# Nanobody design against the ribonuclease VapC

The target is VapC from Clostridia, a ribonuclease of a family known from bacterial toxin-antitoxin systems. The site considered here is a mostly helical surface with adjoining loops, carrying aromatic, aliphatic, polar and charged side chains.

Target sequence, possibly a single domain: MKVFVDTGLWFAYLVRSDQHHDEAAQVMLSLQAEGTLLITSDLILSETYTLLMRKLNTKAALQFLDIIKQQVEEGFTEIIWVDKEILQEARRLLEKFSDHSLTLADATSAAILRLNNIPRIATFDRHFKTVLTH

Starting nanobody (VHH): EVQLVESGGGLVQTGGSLRLSCTASGSIDDFYKIGWYRQVPGTQYELVAGIDFLGRLSYEDSVKGRFTISRDNAKNTLYLQMNSLKPEDTGMYYCAGKSLGEDDFSWGQGTQVTVSS

A model of the two together, with the target as the first chain:
Amino acid sequence: MKVFVDTGLWFAYLVRSDQHHDEAAQVMLSLQAEGTLLITSDLILSETYTLLMRKLNTKAALQFLDIIKQQVEEGFTEIIWVDKEILQEARRLLEKFSDHSLTLADATSAAILRLNNIPRIATFDRHFKTVLTH
Amino acid sequence: EVQLVESGGGLVQTGGSLRLSCTASGSIDDFYKIGWYRQVPGTQYELVAGIDFLGRLSYEDSVKGRFTISRDNAKNTLYLQMNSLKPEDTGMYYCAGKSLGEDDFSWGQGTQVTVSS
């Protein structure tokens, strides 16, 4: 089973003081218990790195990259690299939902879910319900 | 700086059991990687049992089925249950973990385990 993990979930899981930490921890424990393959993207990695660097420090942000690298090497996480097709679909979503303040990372995540038939996303972002149902 | 303190080592006969404890001065949940390491005389440190970023357990081949790592967040403690001990399990046992935003692993001072014939 595959689940896409976005910036909000990575950050909340890693940062113990985050208001969503307990919920993120429960989500991650549940996904681990199911034997789930975690999917993310290079844009999510970039966004998460930047947020960790700003809210904590560069060392924490680099450690996030090391964690992901190890999880990929062990076969527990996969990175989908945003290509031209994903960006084209993301642009269509941004235009369609132009009044929803979607980030490029949000739109590429939604595009990846559609184009790669990934059935689930682990996120705190309400915009994904709207985008994925259309 | 989070400090780790081990306890529960000692002398035990072959086939016996020991339970090691490691208590953290901060929250043990702050470690995204934590485990038990041992140093057998004349060798490098080796991972005995660990808990990774996603909570998955790993064990060194020679201890599988005999040792159990567990974590009790309410007591802020990491455990190593050691059953069916053998003389080759003799060594200094260390609790060590890595926290987000820190450079190096945090290491305890170690607890000696000695298994006699």
């Amino acid at each position: 089973m595959k689940v896409f993990v976005d910036t909000g979930l990575w950050f909340a899981y890693l940062v113990r003081s985050d208001q969503h930490h307990d919920e993120a921890a429960q989500v991650m424990l549940s996904l681990q218990a199911e034997g789930t393959l975690l999917i993310t993207s290079d844009l999510i990695l970039s966004e998460t790195y930047t947020l960790l660097m700003r809210k904590l420090n560069t060392k924490a942000a680099l450690q996030f990259l090391d964690i992901i690298k190890q999880q990929v090497e062990e076969g527990f996480t996969e990175i989908i690299w945003v290509d031209k097709e994903i960006l084209q679909e993301a642009r269509r979503l941004l235009e369609k939902f132009s009044d929803h303040s979607l980030t490029l990372a949000d739109a590429t995540s939604a595009a990846i879910l559609r184009l790669n038939n990934i059935p689930r996303i682990a996120t705190f972002d309400r915009h994904f319900k709207t985008v994925l149902t259309h | 700086e989070v400090q780790l303190v081990e306890s529960g080592g000692g002398l035990v006969q072959t086939g016996g059991s020991l339970r090691l404890s490691c208590t953290a001065s901060g929250s043990i949940d702050d470690f995204y990687k934590i485990g038990w390491y041992r140093q057998v005389p004349g060798t490098q440190y080796e991972l005995v049992a660990g808990i990774d970023f996603l909570g998955r357990l790993s064990y060194e081949d020679s201890v599988k089925g005999r040792f159990t790592i567990s974590r009790d967040n309410a007591k802020n403690t990491l455990y190593l249950q050691m059953n069916s001990l053998k003389p080759e399990d003799t060594g200094m046992y260390y609790c060590a973990g890595k926290s987000l935003g820190e450079d190096d692993f945090s290491w305890g001072q170690g607890t000696q385990v000695t298994v006699s014939s």

None of these binders has been made or assayed; all structures and binding effects are computed. Numbering is sequential along each chain and follows no antibody scheme. Each mutant is compared with the parent sequence, the best design up to that point. The first parent is the starting nanobody, whose placement on VapC is uncertain.

## 1. R56W/D103Q

For the binder carrying R56W/D103Q, predicted association with the target is disfavored relative to the parent sequence. CDR2 trades a positive charge for a bulky ring, and CDR3 loses a negative charge. Neither design docks reliably, so contacts cannot explain the loss.

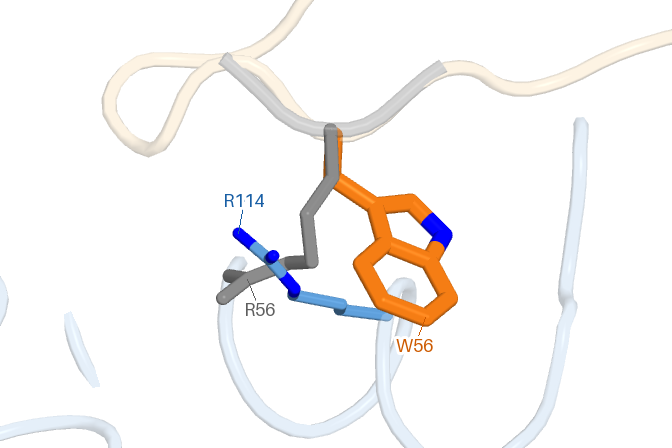
R56W near target Arg114, with the parent laid onto the mutant's pose (old side chain gray, new orange, target residues blue). Throughout, dashed lines are the polar contacts of just the one model drawn; a bond that most other predictions lack is treated as absent in the text.

## 2. F31I/D103E

Looking at F31I/D103E, the computed binding verdict is unfavorable. A CDR1 ring becomes a branched aliphatic group, and a CDR3 acid lengthens by one carbon. The binding mode remains unresolved, leaving the cause open.

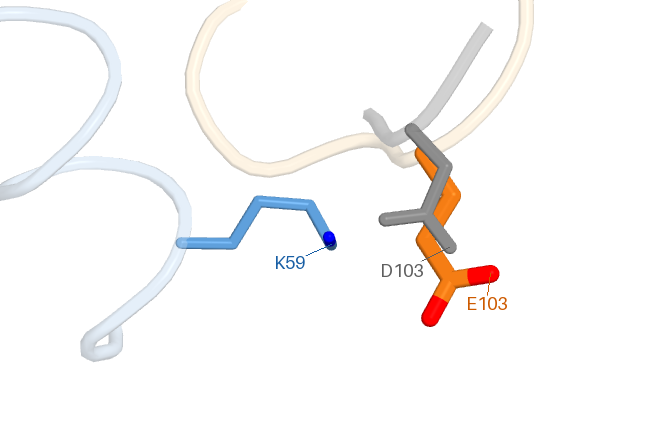
D103E beside target Lys59.

## 3. K98Q/G101D

Modelled binding of the K98Q/G101D mutant shows a loss relative to the parent sequence. Both substitutions make CDR3 more negative, and one removes a flexible glycine. Without a dependable placement, neither can be tied to an interaction.

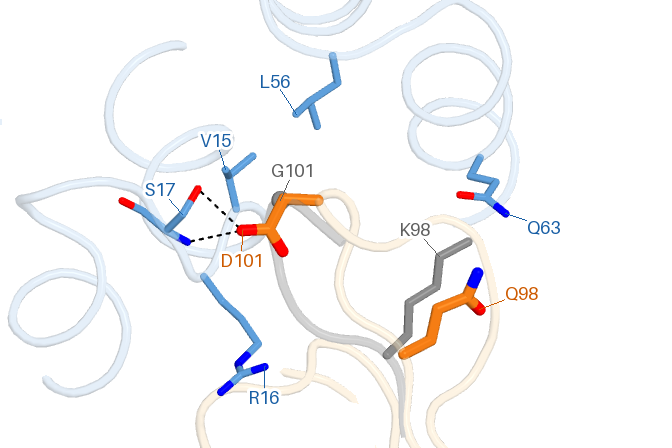
K98Q/G101D with target Val15, Arg16, Ser17, Leu56 and Gln63, the parent laid onto the mutant's pose.

## 4. Y32F/G101Y

With Y32F/G101Y, association is predicted to be less favorable than for the parent sequence. CDR1 loses a hydroxyl, while CDR3 gains a large ring in place of glycine. The nanobody's position is again too uncertain to interpret.

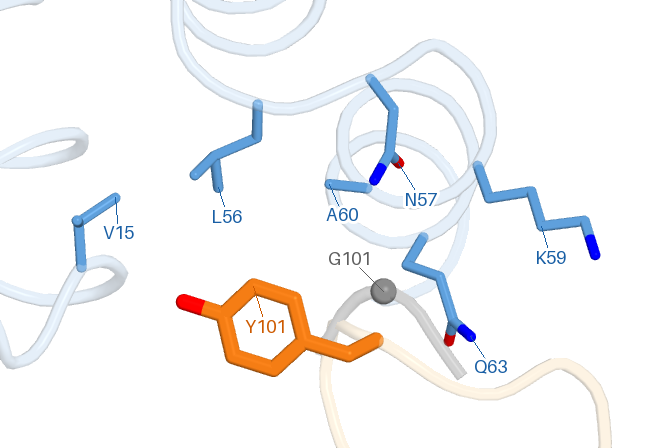
G101Y with target Val15, Leu56, Asn57, Lys59, Ala60 and Gln63.

## 5. S99G/E102D

For S99G/E102D, the predicted verdict on binding is unfavorable. The substitutions allow CDR3 more backbone freedom and shorten one of its acids. No trustworthy contacts emerge to explain the result, and the starting nanobody remains the parent.

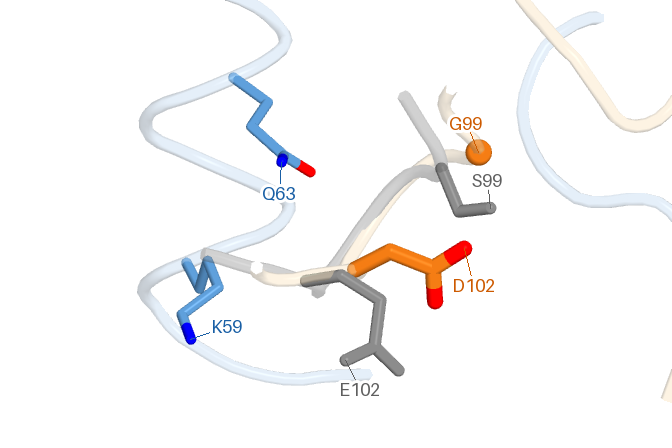
S99G/E102D with target Lys59 and Gln63.

## 6. F53A/L54F

Computed binding of the F53A/L54F mutant shows a gain over the parent sequence. The previously unplaced nanobody now adopts a defined position. In CDR2, Phe54 nestles among target Trp10, Tyr13, Met28, Ile67 and Gln71 and makes a backbone hydrogen bond to target Gln32. Binder Ala53 rests against target Ile67 and makes a backbone hydrogen bond to target Tyr13.

A phenyl ring plausibly suits this largely hydrophobic pocket, and a small neighbor may let it enter, although this mutant cannot separate the two effects. Both substitutions are carried forward.

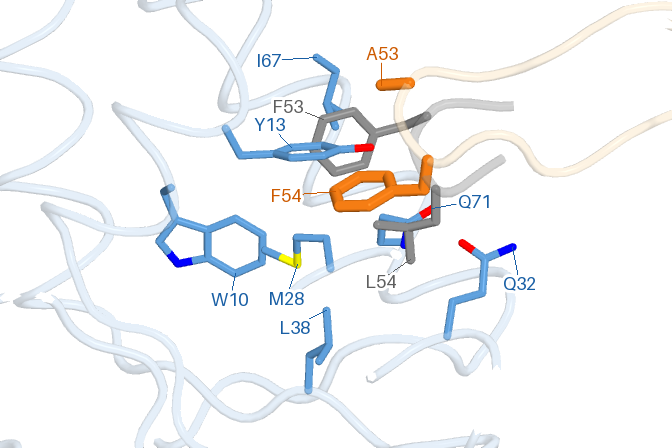
F53A/L54F with target Trp10, Tyr13, Met28, Gln32, Leu38, Ile67 and Gln71.

## 7. R56K/E102R

For the binder carrying R56K/E102R, modelled association is disfavored relative to the parent sequence. In the parent, CDR2 Arg56 lies against target Gln32 and Phe76 and hydrogen-bonds to target Gln71, while CDR3 Glu102 makes a backbone hydrogen bond to target Gln63. The mutant has no reliable placement. Lysine lacks arginine's flat guanidinium group, which may matter here, but the CDR3 charge reversal could equally be responsible.

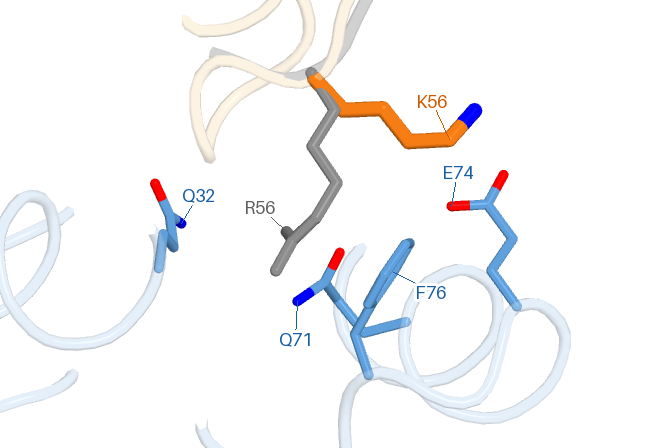
R56K with target Gln32, Gln71, Glu74 and Phe76.

## 8. R56K/S99Y

Looking at R56K/S99Y, the predicted binding verdict is strongly unfavorable. Binder Arg56 is again removed from its place against target Gln32, Gln71 and Phe76, and CDR3 Ser99, which only grazes target Gln63, becomes much larger. Docking turns uncertain. Two losses with lysine suggest that charge alone is insufficient at position 56, though neither isolates it, and tyrosine may crowd the interface.

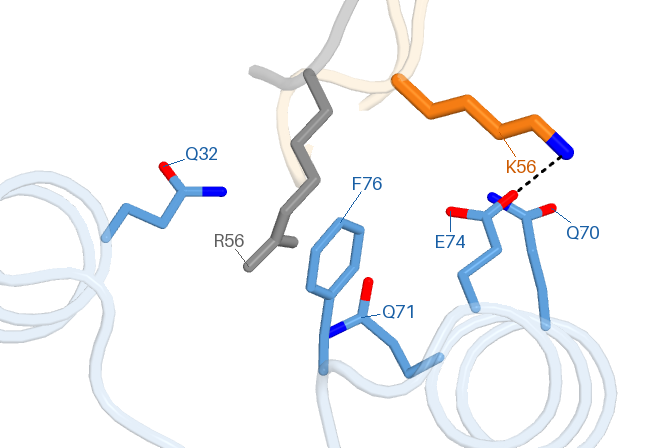
R56K with target Gln32, Gln70, Gln71, Glu74 and Phe76.

## 9. S58K/K98L

For the S58K/K98L mutant, the binding prediction is a gain over the parent sequence. CDR2 Ser58 has no lasting target contact, whereas Lys58 forms a salt bridge with target Glu74. In CDR3, position 98 just brushes target Gln63 as either lysine or leucine. A long cationic side chain reaching the acid is the likelier explanation, though the leucine may contribute. Both substitutions join the parent sequence.

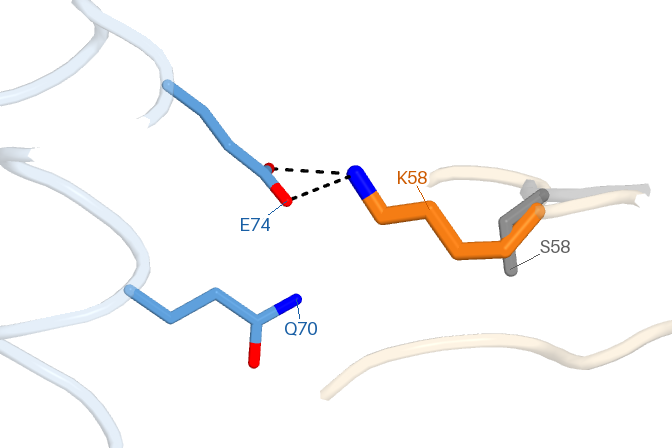
S58K with target Gln70 and Glu74.

## 10. S27T/Y32L

With S27T/Y32L, computed association is strongly disfavored relative to the parent sequence. In the parent's CDR1, Ser27 hydrogen-bonds to target Arg16, and Tyr32 leans on target Gln63 and Ile67. The mutant cannot be positioned with confidence. Leucine may cover that helical surface less well than a flat ring, or threonine's extra methyl may disturb the hydrogen bond.

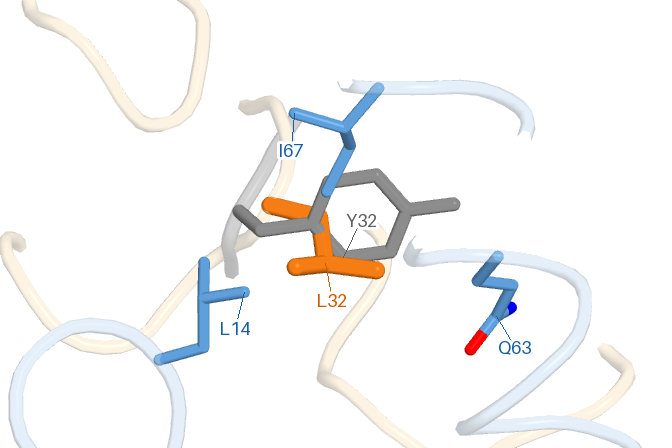
Y32L with target Leu14, Gln63 and Ile67.

## 11. R56G/K58S

For R56G/K58S, the modelled binding verdict is strongly unfavorable. CDR2 gives up Arg56, which hydrogen-bonds to target Gln71 and contacts target Phe76, along with Lys58, the partner of target Glu74. No well-defined complex remains. Glycine and serine are uncharged and probably too short to replace these interactions.

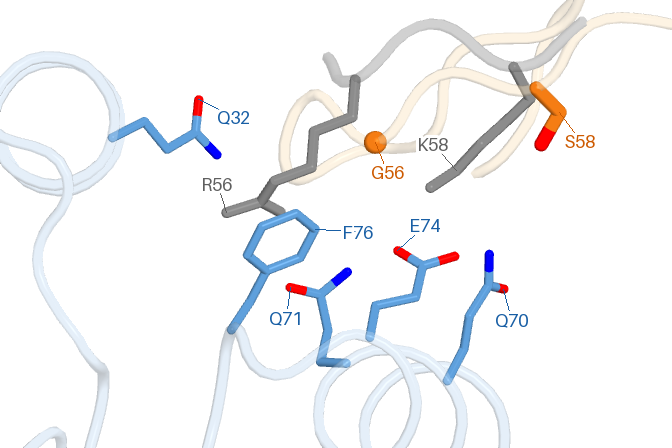
R56G/K58S with target Gln32, Gln70, Gln71, Glu74 and Phe76.

## 12. F54L/K58S

Predicted binding of the F54L/K58S mutant shows a large loss relative to the parent sequence. Both CDR2 positions revert to their starting residues, removing the ring beside target Trp10, Tyr13 and Met28 and the salt bridge to target Glu74. Placement becomes uncertain again, so binder Ala53 and Leu98 appear unable to secure it by themselves.

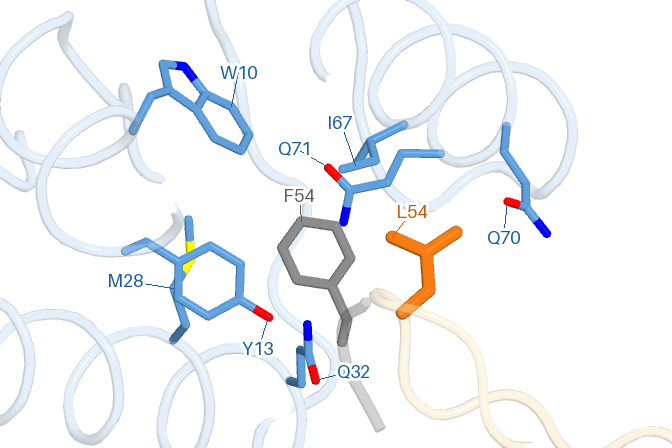
F54L with target Trp10, Tyr13, Met28, Gln32, Ile67, Gln70 and Gln71.

## 13. F54L/L98K

For the binder carrying F54L/L98K, predicted association is disfavored relative to the parent sequence. Binder Leu54 still touches target Tyr13 and Gln71, but loses target Trp10, Met28 and Ile67 and the backbone hydrogen bond to target Gln32. Binder position 98 stays in marginal contact with target Gln63.

New contacts elsewhere do not compensate: binder Ser27 meets target Arg16, and binder Asp29 and Asp52 hydrogen-bond to target His21 and Gln71, respectively. Leucine probably underfills the pocket. The milder loss than in mutant 12 also suggests that binder Lys58 is worth more than Leu98.

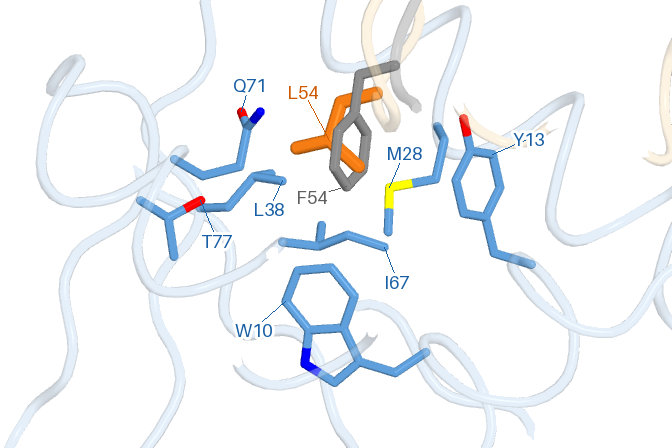
F54L with target Trp10, Tyr13, Met28, Leu38, Ile67, Gln71 and Thr77.

## 14. D29Q/Y32F

Looking at D29Q/Y32F, the computed binding verdict is strongly unfavorable. CDR1 Asp29 forms a salt bridge with target Arg16, which the neutral Gln29 scarcely reaches. Binder Phe32 keeps the tyrosine's contacts with target Gln63 and Ile67. The lost charge pair is the most visible explanation, but Y32F also appears in the unfavorable mutant 4, so the hydroxyl may matter too.

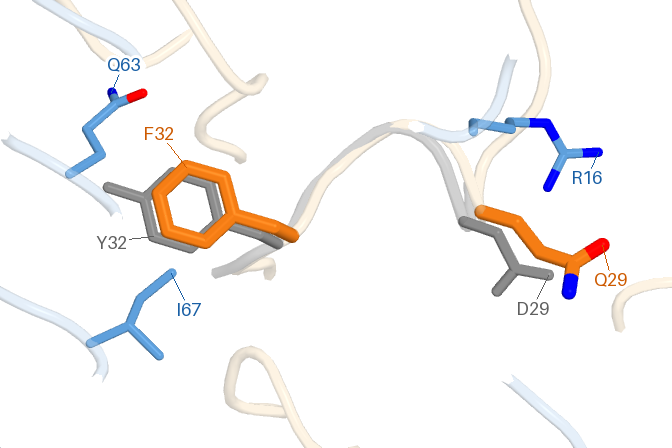
D29Q/Y32F with target Arg16, Gln63 and Ile67.

## 15. F54Y/L100Y

For the F54Y/L100Y mutant, modelled binding shows a large loss relative to the parent sequence. In the parent, Phe54 occupies the pocket around target Trp10 and Tyr13, and CDR3 Leu100 sits against target Leu14, Leu56 and Ala60. With two tyrosines, the nanobody no longer docks convincingly. A buried hydroxyl at 54 or extra bulk and polarity at 100 could each be costly on these nonpolar surfaces.

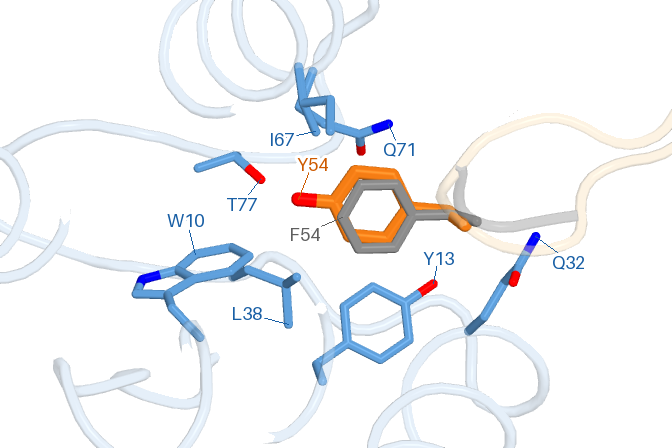
F54Y with target Trp10, Tyr13, Gln32, Leu38, Ile67, Gln71 and Thr77.

## 16. D30T/G101Q

With D30T/G101Q, association is expected to be far less favorable than for the parent sequence. In the parent, CDR1 Asp30 forms a salt bridge with target Arg16, and CDR3 Gly101 makes backbone hydrogen bonds to target Asn57 and Gln63. The mutant's binding mode is unresolved. Threonine removes the charge, and a side chain at 101 may obstruct the backbone's close approach, consistent with the losses in mutants 3 and 4.

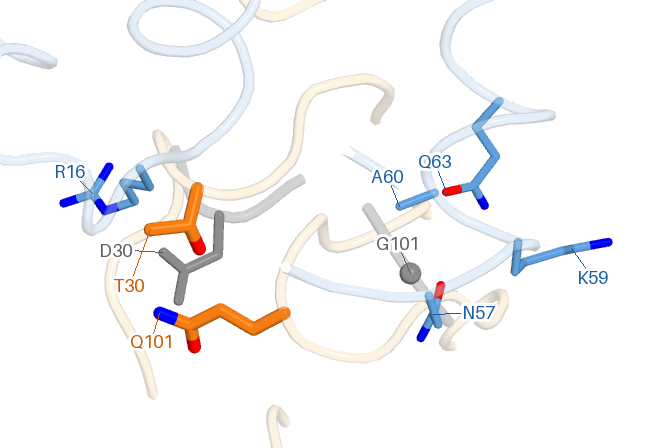
D30T/G101Q laid onto the parent's pose, with target Arg16, Asn57, Lys59, Ala60 and Gln63.

## 17. S99A/E102D

For S99A/E102D, the predicted binding verdict is favorable. In CDR3, position 99 still only skims target Gln63, and position 102 keeps its backbone hydrogen bond to that residue, so these contacts do not explain the gain. E102D also occurs in the unfavorable mutant 5, with Gly99 and a different parent, so the shorter acid cannot be credited alone. Both substitutions are carried forward.

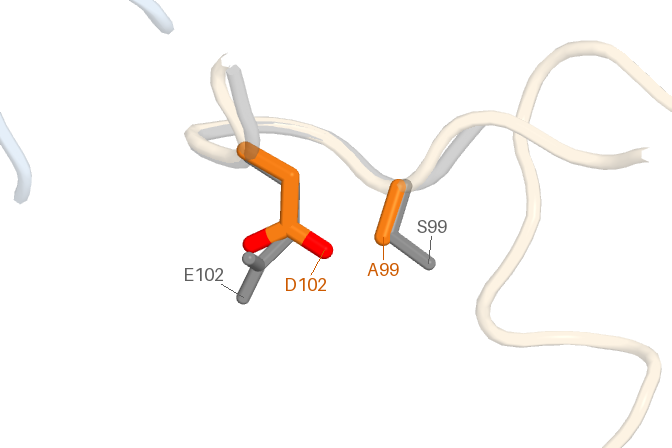
S99A/E102D, with no target residue near enough to be drawn.

## 18. F31Y/R56T

Computed binding of the F31Y/R56T mutant shows a large loss relative to the parent sequence. CDR1 Phe31 lightly touches target Arg16, while Tyr31 has no persistent contact. CDR2 Arg56 hydrogen-bonds to target Gln32 and Gln71 and lies against target Phe76, whereas Thr56 makes only glancing contact with target Gln70, Gln71, Glu74 and Phe76.

Elsewhere, binder Ala53 leaves target Ile67 and binder Lys58 loses its salt bridge. Binder Asp30 gains contact with target Arg16, and binder Asp52 no longer sits near the like charge of target Glu74, but neither change makes up the loss. The pattern suggests that arginine helps seat the whole of CDR2.

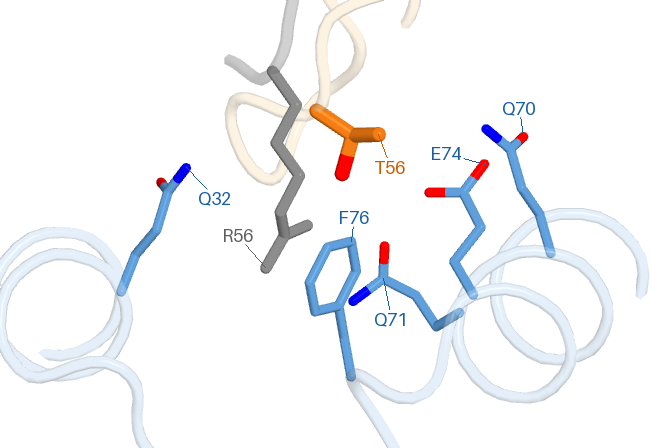
R56T with target Gln32, Gln70, Gln71, Glu74 and Phe76.

## The resulting design

The best design is mutant 17, which carries F53A/L54F/S58K/K98L/S99A/E102D relative to the start. Its predicted binding is far better than the starting nanobody's, and its interface is modelled with moderate confidence.

Final sequence: EVQLVESGGGLVQTGGSLRLSCTASGSIDDFYKIGWYRQVPGTQYELVAGIDAFGRLKYEDSVKGRFTISRDNAKNTLYLQMNSLKPEDTGMYYCAGLALGDDDFSWGQGTQVTVSS

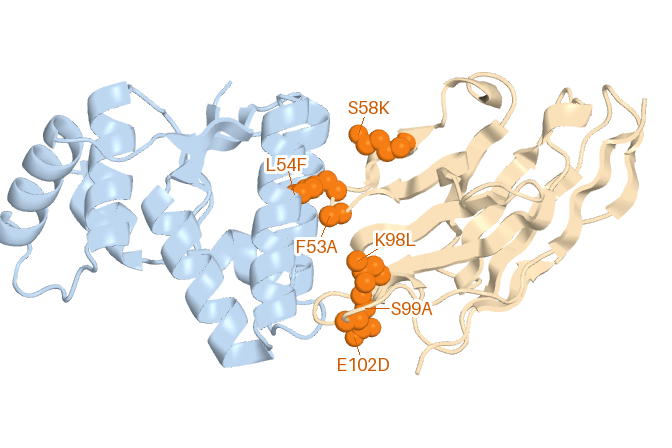
The final complex, with the target pale blue, the binder pale orange and side chains that differ from the start as orange spheres.

## What VapC wants from a binder

Because substitutions come in pairs, preferences at single positions are inferred. In CDR2, the predictions favor Phe54 in the pocket formed by target Trp10, Tyr13, Met28 and Ile67, with a small Ala53 beside it. They also favor Arg56 spanning target Gln32, Gln71 and Phe76, and Lys58 paired with target Glu74. Binder Asp52 lies near that same acid, a possible repulsion that no substitution at 52 probes.

In CDR1, the predictions favor the acidic Asp29 and Asp30 near target Arg16, and Tyr32 against target Gln63 and Ile67. In CDR3, they favor an aliphatic Leu100 on target Leu14, Leu56 and Ala60, followed by a glycine that brings the backbone to target Asn57 and Gln63. Binder Asp102 adds a backbone hydrogen bond to target Gln63, and binder Asp103 a salt bridge to target Lys59.

The predictions argue against leucine or tyrosine at binder position 54, replacing Arg56 even with lysine, and removing the charges that face target Arg16 and Glu74. They also disfavor the mutants that replace binder Tyr32 or enlarge Leu100 or Gly101.